The binder covers a surface near the N-terminus of a bacterial transcriptional regulator of the GntR family. The surface has two parts: an extended loop with exposed backbone and hydrophobic side chains, and a short helix with the turn that follows it. Structures and binding effects described here come from computation, and none is an experimental result.

Target sequence: MDNLQPAPILHVDLDDPVPAYRQIANQIRALLVAGSFRPDDRLPTVRQLAMDLGVHHNTVAEAYRILAGEGWIESRRRHGVTVLRRSAPRATEESRLAFSSRLRELVAEAVANGLSLEEIAGELGAQARRITE

Starting binder sequence: DDDDDDDDDYYRGQARWRLRNFRRLFRFIRRHGSSALVREYREYLETAEEYVEALDRGPDEREYRRFHRFIQSAYIDFRRNHPELYQRFWDDLD

Here is the predicted structure of the unmutated complex.
């Protein structure tokens, strides 16, 4: 099976206050979460993606370092950047409680800042739908 | 040592670097693309060269960002419309 994938269709908006390395990391992470890559697929090298996007190689390297630290990819000598085989762990009670706790804090802040419960629920649904779409 | 001189060198350097890479893409297209694709990307290259000539004469961050958006659109269009050919270009870069 061919491990090469076409380059992802990414973009960098230089007018966006979000730094370019974060824009790149966010876009790749979204593709990874959506299942657009398979384990052992190769991503472009830092040089290739920097040339494509027109950004400094350090910008791409930082994006890749973030994704590697999150366990999505690894750099392998002579193989470039490779998508890792995801362990598909079941959610643990511990991880569910941690998520629930952080979510409760976020919701409380949103309420304190004037968001309605309906707005909060709507936004959560929208975010979950982005992952399934 | 002026901040203006440093910014000017940066935008000139970035623009020239980006154009060099786009010329590499165009040379690949000339060798491997259809006549229609070559004509299309020749026009993009001519526009890119005009941007870089202007940036060489008067580097400007706003103009550089417009140039960046223009080139990025050309790469996105190529990748979207000709993904297998773009993969071959990608492989050629090694």
């Amino acid at each position: 099976m061919d491990n090469l994938q076409p380059a992802p269709i990414l973009h960098v908006d230089l007018d966006d206050p979000v730094p370019a390395y974060r824009q790149i990391a966010n876009q790749i992470r979204a593709l990874l979460v959506a299942g657009s890559f398979r384990p052992d697929d190769r991503l472009p090298t830092v040089r290739q993606l920097a040339m494509d996007l027109g950004v400094h190689h350090n910008t791409v390297a930082e994006a890749y370092r973030i994704l590697a630290g999150e366990g999505w990819i690894e750099s392998r000598r002579r193989h470039g950047v490779t998508v890792l085989r995801r362990s598909a762990p079941r959610a643990t009670e511990e991880s569910r409680l941690a998520f629930s706790s952080r979510l409760r804090e976020l919701v409380a802040e949103a309420v304190a800042n004037g968001l309605s419960l309906e707005e909060i629920a709507g936004e959560l649904g929208a975010q979950a739908r982005r992952i399934t779409e | 040592d002026d901040d203006d001189d440093d910014d000017d060198d940066y935008y000139r350097g970035q623009a020239r670097w980006r154009l060099r890479n786009f010329r590499r893409l165009f040379r690949f297209i000339r060798r491997h693309g259809s006549s229609a694709l070559v004509r299309e990307y020749r026009e993009y290259l001519e526009t890119a060269e005009e941007y870089v000539e202007a940036l060489d004469r008067g580097p400007d961050e706003r103009e550089y960002r417009r140039f960046h958006r223009f080139i990025q659109s050309a790469y996105i269009d190529f990748r979207r419309n000709h993904p297998e050919l773009y993969q071959r270009f990608w492989d050629d870069l090694d």

At the start, the binder's third helix follows the target's loop from Ala7 to Asp15. Its first and fourth helices flank the target's short helix, around Met51 and Asp52. All mutations are in the binder, and each design is built from the best design so far and compared with it.

## Design 1: positions 17, 21 and 93

Trp17Phe/Asn21Val/Leu93Met has a strongly negative predicted effect, and no reliable complex emerges. All three original residues lie against the target's Met51, with Trp17 also covering Ala50 and Gly54. The replacements are hydrophobic, so the trouble may be shape, though no single mutation can be blamed.

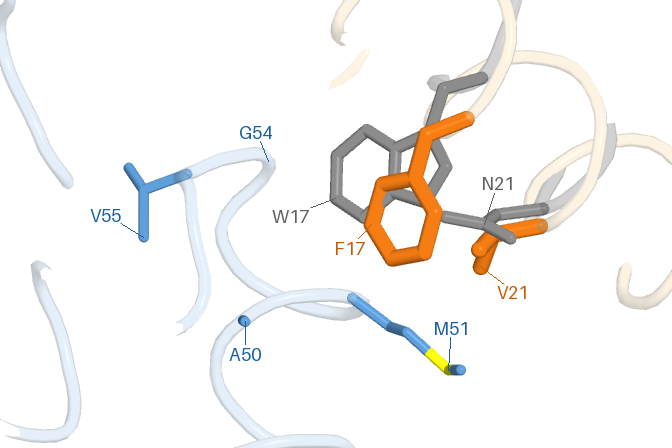
Trp17Phe/Asn21Val near the target's Ala50, Met51 and Gly54, with old side chains gray, new ones orange and target residues blue. Each close-up shows one of several predicted models, with close polar atoms joined by dashes; the discussion ignores those that don't recur across predictions.

## Design 2: positions 75 and 76

With Tyr75His/Ile76Phe, predicted binding is much weaker and the binder's placement is uncertain. In the starting design, Tyr75 rests on the target's Asp52 and Ile76 on its Ile9. Histidine offers less surface, while phenylalanine may be too bulky for an isoleucine's place.

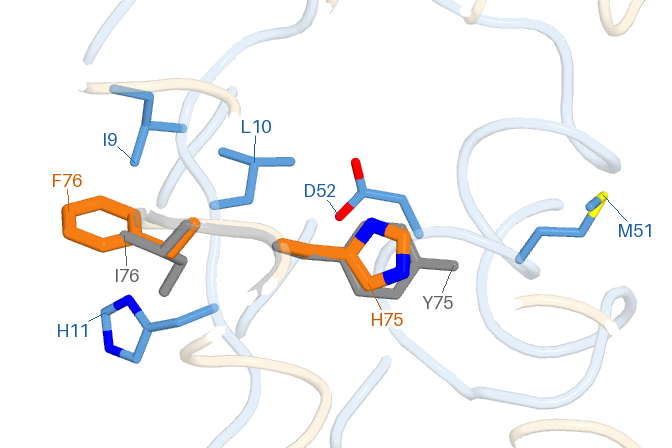
Tyr75His/Ile76Phe overlaid on the earlier pose, near the target's Ile9 and Asp52.

## Design 3: positions 79 and 91

Arg79Lys/Asp91Arg gives stronger predicted binding and becomes the best design so far. Lysine keeps arginine's salt bridge to the target's Asp52 and its hydrogen bond to the Pro8 backbone. It no longer packs against Pro8, which the binder's Trp90 now touches in place of Asp52. Position 91 has no lasting target contact before or after. The slimmer lysine may leave its neighbors more room, but the two mutations cannot be credited separately.

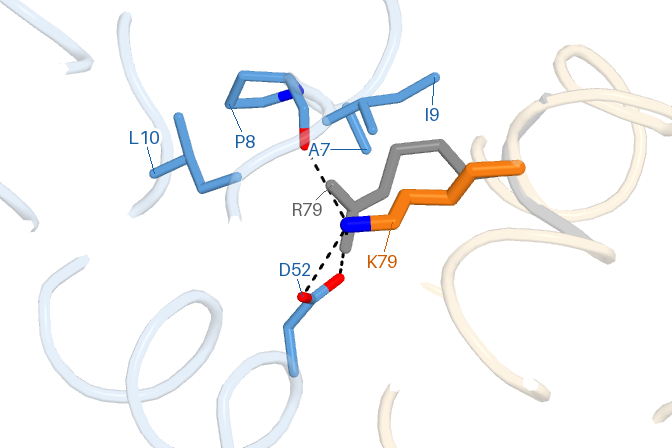
Arg79Lys among the target's Ala7, Pro8, Ile9 and Asp52.

## Design 4: positions 87 and 90

The predicted effect of Gln87Glu/Trp90Leu is strongly negative, leaving no dependable binding arrangement. Gln87 touches the target's Leu4, while Trp90 spans Ala7, Pro8, Pro44 and Gln48, linking both parts of the target surface. Leucine is probably too small for that span, and glutamate adds charge beside a nonpolar residue.

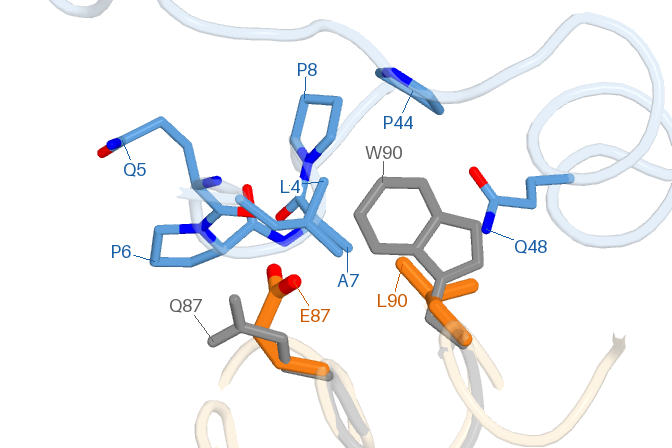
Gln87Glu/Trp90Leu overlaid on the earlier pose, near the target's Leu4, Pro8, Pro44 and Gln48.

## Design 5: positions 87, 90 and 94

Gln87Glu/Trp90Leu/Asp94Pro also makes predicted binding much weaker, with the complex again unresolved. The added proline removes the aspartate that hydrogen-bonds to the target's Gln48. Because the other two mutations already unsettle the complex, this says little about proline itself.

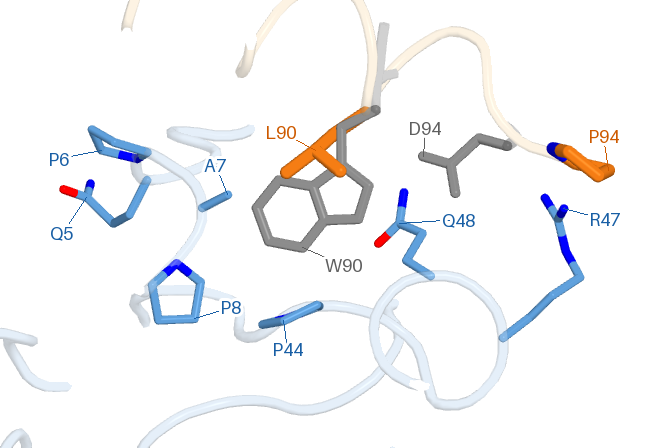
Trp90Leu/Asp94Pro overlaid on the earlier pose, near the target's Pro44, Arg47 and Gln48.

## Design 6: positions 65, 86 and 93

For Arg65Trp/Tyr86Asp/Leu93Asp, the predicted effect is strongly negative and no convincing fit is found. Tryptophan cannot reproduce Arg65's salt bridge to the target's Asp15. One new aspartate replaces a tyrosine hydrogen-bonded to the target's Asp52, inviting repulsion, and the other replaces a leucine resting on Met51. Each is a plausible cost.

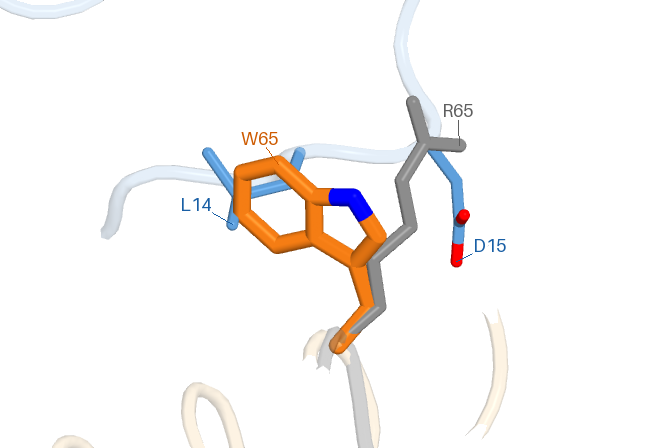
Arg65Trp overlaid on the earlier pose, beside the target's Leu14 and Asp15.

## Design 7: positions 18 and 79

Predicted binding is weaker with Arg18Asn/Lys79Arg. Arg18 hydrogen-bonds to the target's backbone from Met51 to Leu53, whereas the shorter asparagine bonds at Gly54. The restored Arg79 keeps the Asp52 salt bridge but lacks lysine's contacts with Ala7, Pro8 and Ile9. The binder's Tyr86 and Trp90 also leave Ala7, suggesting a looser hold on the target's loop.

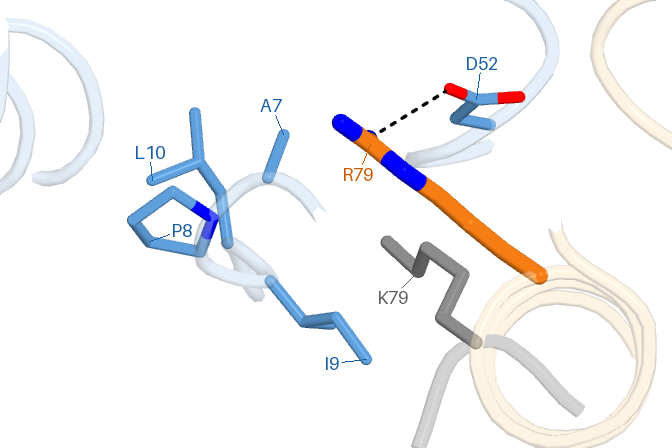
Lys79Arg among the target's Ala7, Pro8, Ile9 and Asp52.

## Design 8: positions 24, 76 and 79

Arg24Leu/Ile76Leu/Lys79Arg yields much weaker predicted binding and no trustworthy placement. Replacing Arg24, which lies on the target's Met51, removes a positive charge near the target's Arg47, but any relief is evidently insufficient. The other mutations both reshape side chains touching the target's Ile9, which may disturb their joint fit.

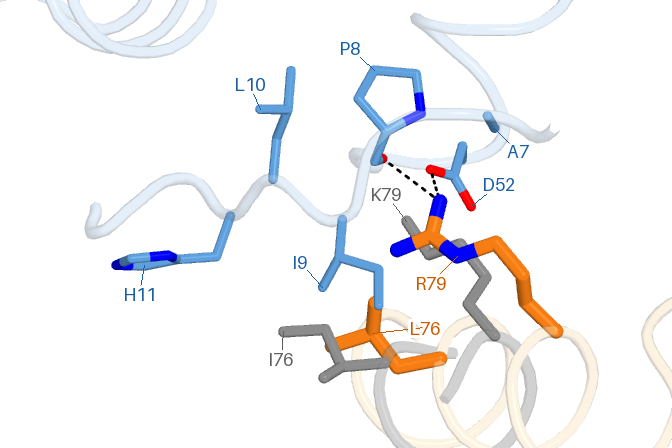
Ile76Leu/Lys79Arg overlaid on the earlier pose, near the target's Pro8, Ile9 and Asp52.

## Design 9: positions 71 and 87

Ile71Leu/Gln87Asp has a negative predicted effect. Neither residue at 71 contacts the target consistently, and the shorter, charged Asp87 loses glutamine's contact with the target's Leu4. The binder's Arg18 also loses its backbone hydrogen bonds to Met51 and Asp52. These losses seem to outweigh gains that include a salt bridge from the binder's Asp94 to the target's Arg47.

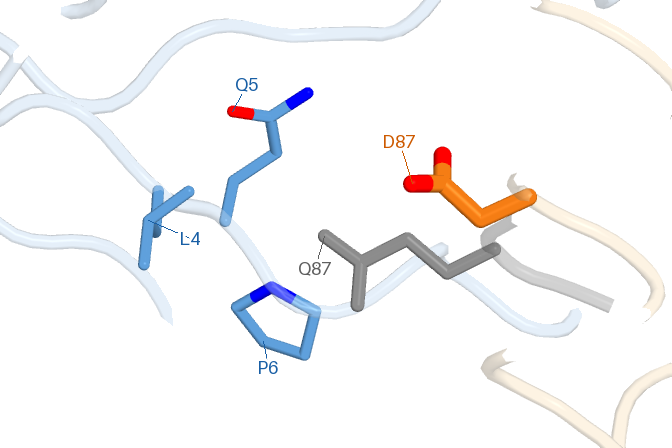
Gln87Asp near the target's Leu4, Gln5 and Pro6.

## Design 10: positions 24 and 76

With Arg24Gln/Ile76Ala, predicted binding is much weaker. Gln24 only grazes the target's Met51, and Ala76 scarcely reaches its Ile9, where the longer originals both made contact. The lost packing apparently matters more than removing the like charge near the target's Arg47.

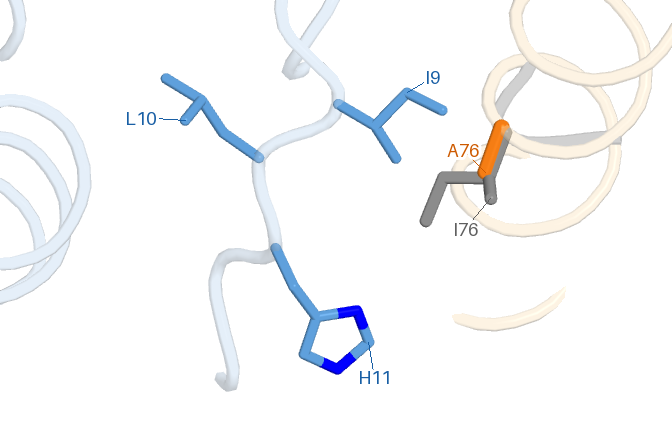
Ile76Ala beside the target's Ile9, Leu10 and His11.

## Design 11: positions 80 and 86

The predicted effect of Arg80Ile/Tyr86Gly is strongly negative. Isoleucine, though hydrophobic, hardly meets the target's Ile9, which the long arginine reached. Glycine gives up tyrosine's packing on the target's Ala7 and its hydrogen bond to Asp52, and may also loosen the binder's fourth helix.

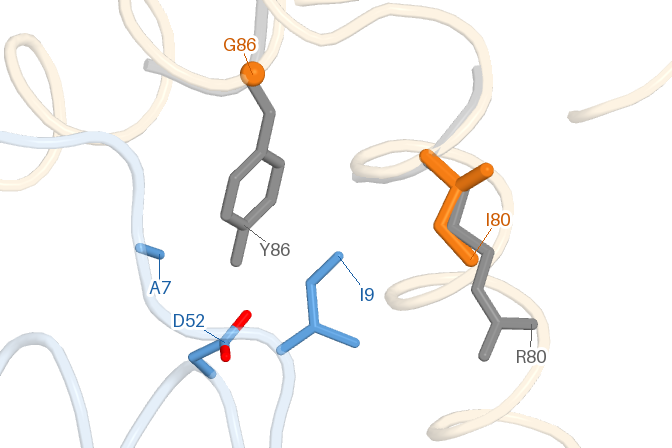
Arg80Ile/Tyr86Gly near the target's Ala7, Ile9 and Asp52.

## Design 12: positions 18, 72 and 87

Arg18Thr/Gln72Thr/Gln87Glu leaves predicted binding much weaker, without a well-defined complex. Arg18 hydrogen-bonds to backbone at the end of the target's short helix, and Gln72 to the backbone of its Val12. Threonine may be too short for either role, while Glu87 again brings charge toward the target's Leu4.

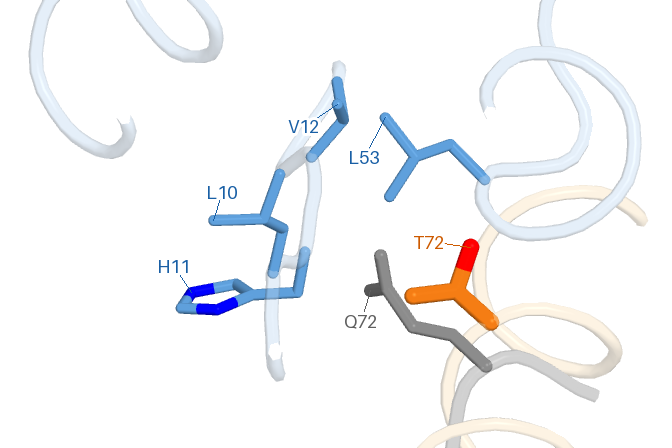
Gln72Thr overlaid on the earlier pose, near the target's His11, Val12 and Leu53.

## Design 13: positions 17, 72 and 94

Trp17Met/Gln72Asn/Asp94Asn has a strongly negative predicted effect, and the binder's position cannot be established. Methionine lacks the flat ring that covers the target's Met51 and Gly54. Asn72 keeps an amide but may fall short of the Val12 backbone. Asn94 could in principle still bond to the target's Gln48, making it a less obvious suspect.

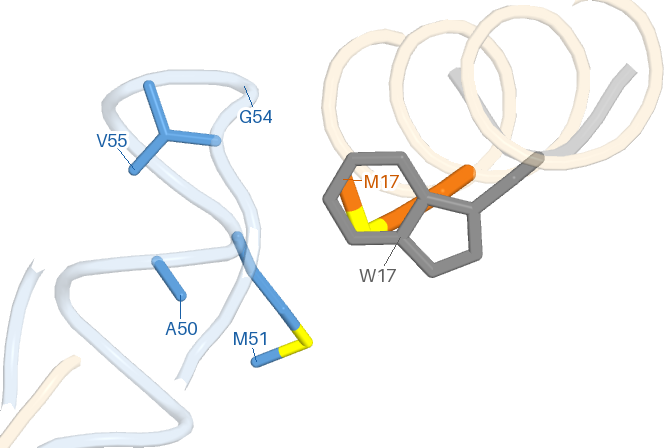
Trp17Met overlaid on the earlier pose, near the target's Ala50, Met51 and Gly54.

## Design 14: positions 18, 90 and 93

Predicted binding is stronger with Arg18Asn/Trp90Phe/Leu93Ile, which becomes the best design so far. Phe90 retains tryptophan's contacts with the target's Ala7, Pro44 and Gln48, exchanging Pro8 for Asp52. Ile93 stays on Met51 and adds packing on Gln48, though leucine's backbone hydrogen bond to Arg47 is lost.

Asn18 again bonds to the target's Gly54 backbone in place of Met51 through Leu53. Nearby, the binder's Trp17 extends onto Ala50 and Val55, and its Gln14 meets the target's His56. Closer packing may explain the gain, but it belongs to the combination: Asn18 also appeared in the weaker design 7.

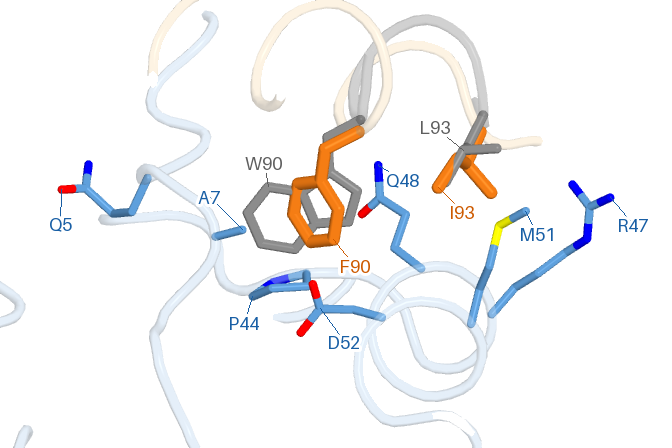
Trp90Phe/Leu93Ile among the target's Ala7, Pro44, Gln48, Met51 and Asp52.

## Design 15: positions 90 and 94

For Phe90Leu/Asp94Pro, the predicted effect is negative. Leucine holds on to the target's Gln48 but loses Ala7, Pro44 and Asp52, and the binder's Lys79 and Gln87 lose hydrogen bonds to the target's loop backbone. Position 94 merely brushes the target's Arg47 either way, so the missing ring is the likelier cause.

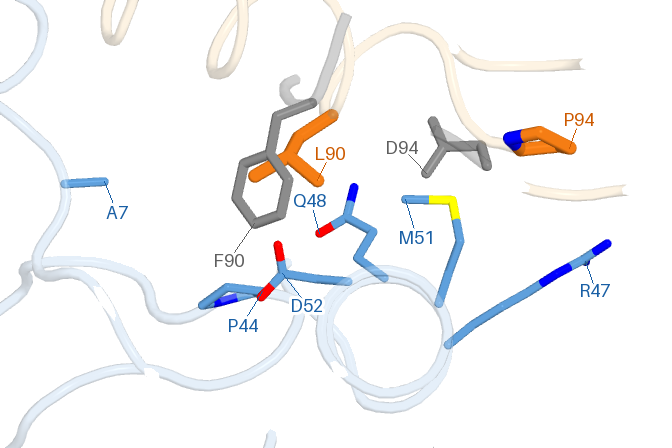
Phe90Leu/Asp94Pro near the target's Ala7, Pro44, Arg47 and Gln48.

## Design 16: positions 10 and 94

Tyr10Phe/Asp94Pro leaves predicted binding essentially unchanged and is not carried forward. Either ring at 10 only skims the target's His56, while Pro94 gains a backbone hydrogen bond to the target's Arg47 without evident benefit. Proline's apparent harmlessness here supports leucine as the main cost in design 15.

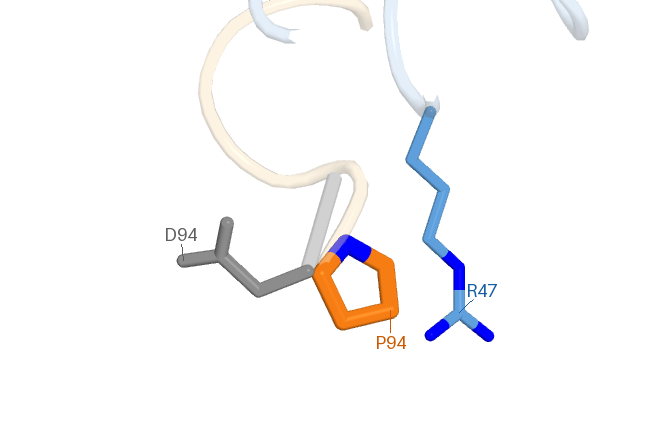
Asp94Pro beside the target's Arg47.

## What the predictions favor

The best design overall is design 14, which carries Arg18Asn/Arg79Lys/Trp90Phe/Asp91Arg/Leu93Ile. Its modelled interface is well defined, and its predicted binding is stronger than that of the starting design.

Final binder sequence: DDDDDDDDDYYRGQARWNLRNFRRLFRFIRRHGSSALVREYREYLETAEEYVEALDRGPDEREYRRFHRFIQSAYIDFKRNHPELYQRFFRDID

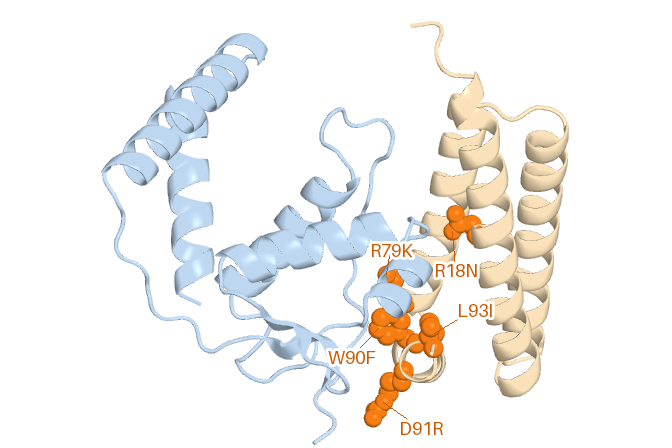
The final complex, with the target pale blue, the binder pale orange and side chains that differ from the start as orange spheres.

Because mutations came in groups, the preferences at individual positions are inferences. Around the target's Met51, the predictions favor broad packing from the binder's Trp17, a branched hydrophobic residue at 93, and Asn21 and Arg24, despite the nearby target Arg47. An aromatic ring at 90 bridges the target's loop and helix, and Lys79 and Tyr86 supply a positive charge and a hydroxyl for the target's Asp52.

Along the loop, the favored binder keeps Ile76 and Arg80 against the target's Ile9, Arg65 and Arg69 opposite Asp15, and glutamines at 72 and 87 to reach exposed backbone. The predictions argue against leucine at 90, acidic residues at 86, 87 or 93, and shortening the side chains at 72, 76, 80 or 86.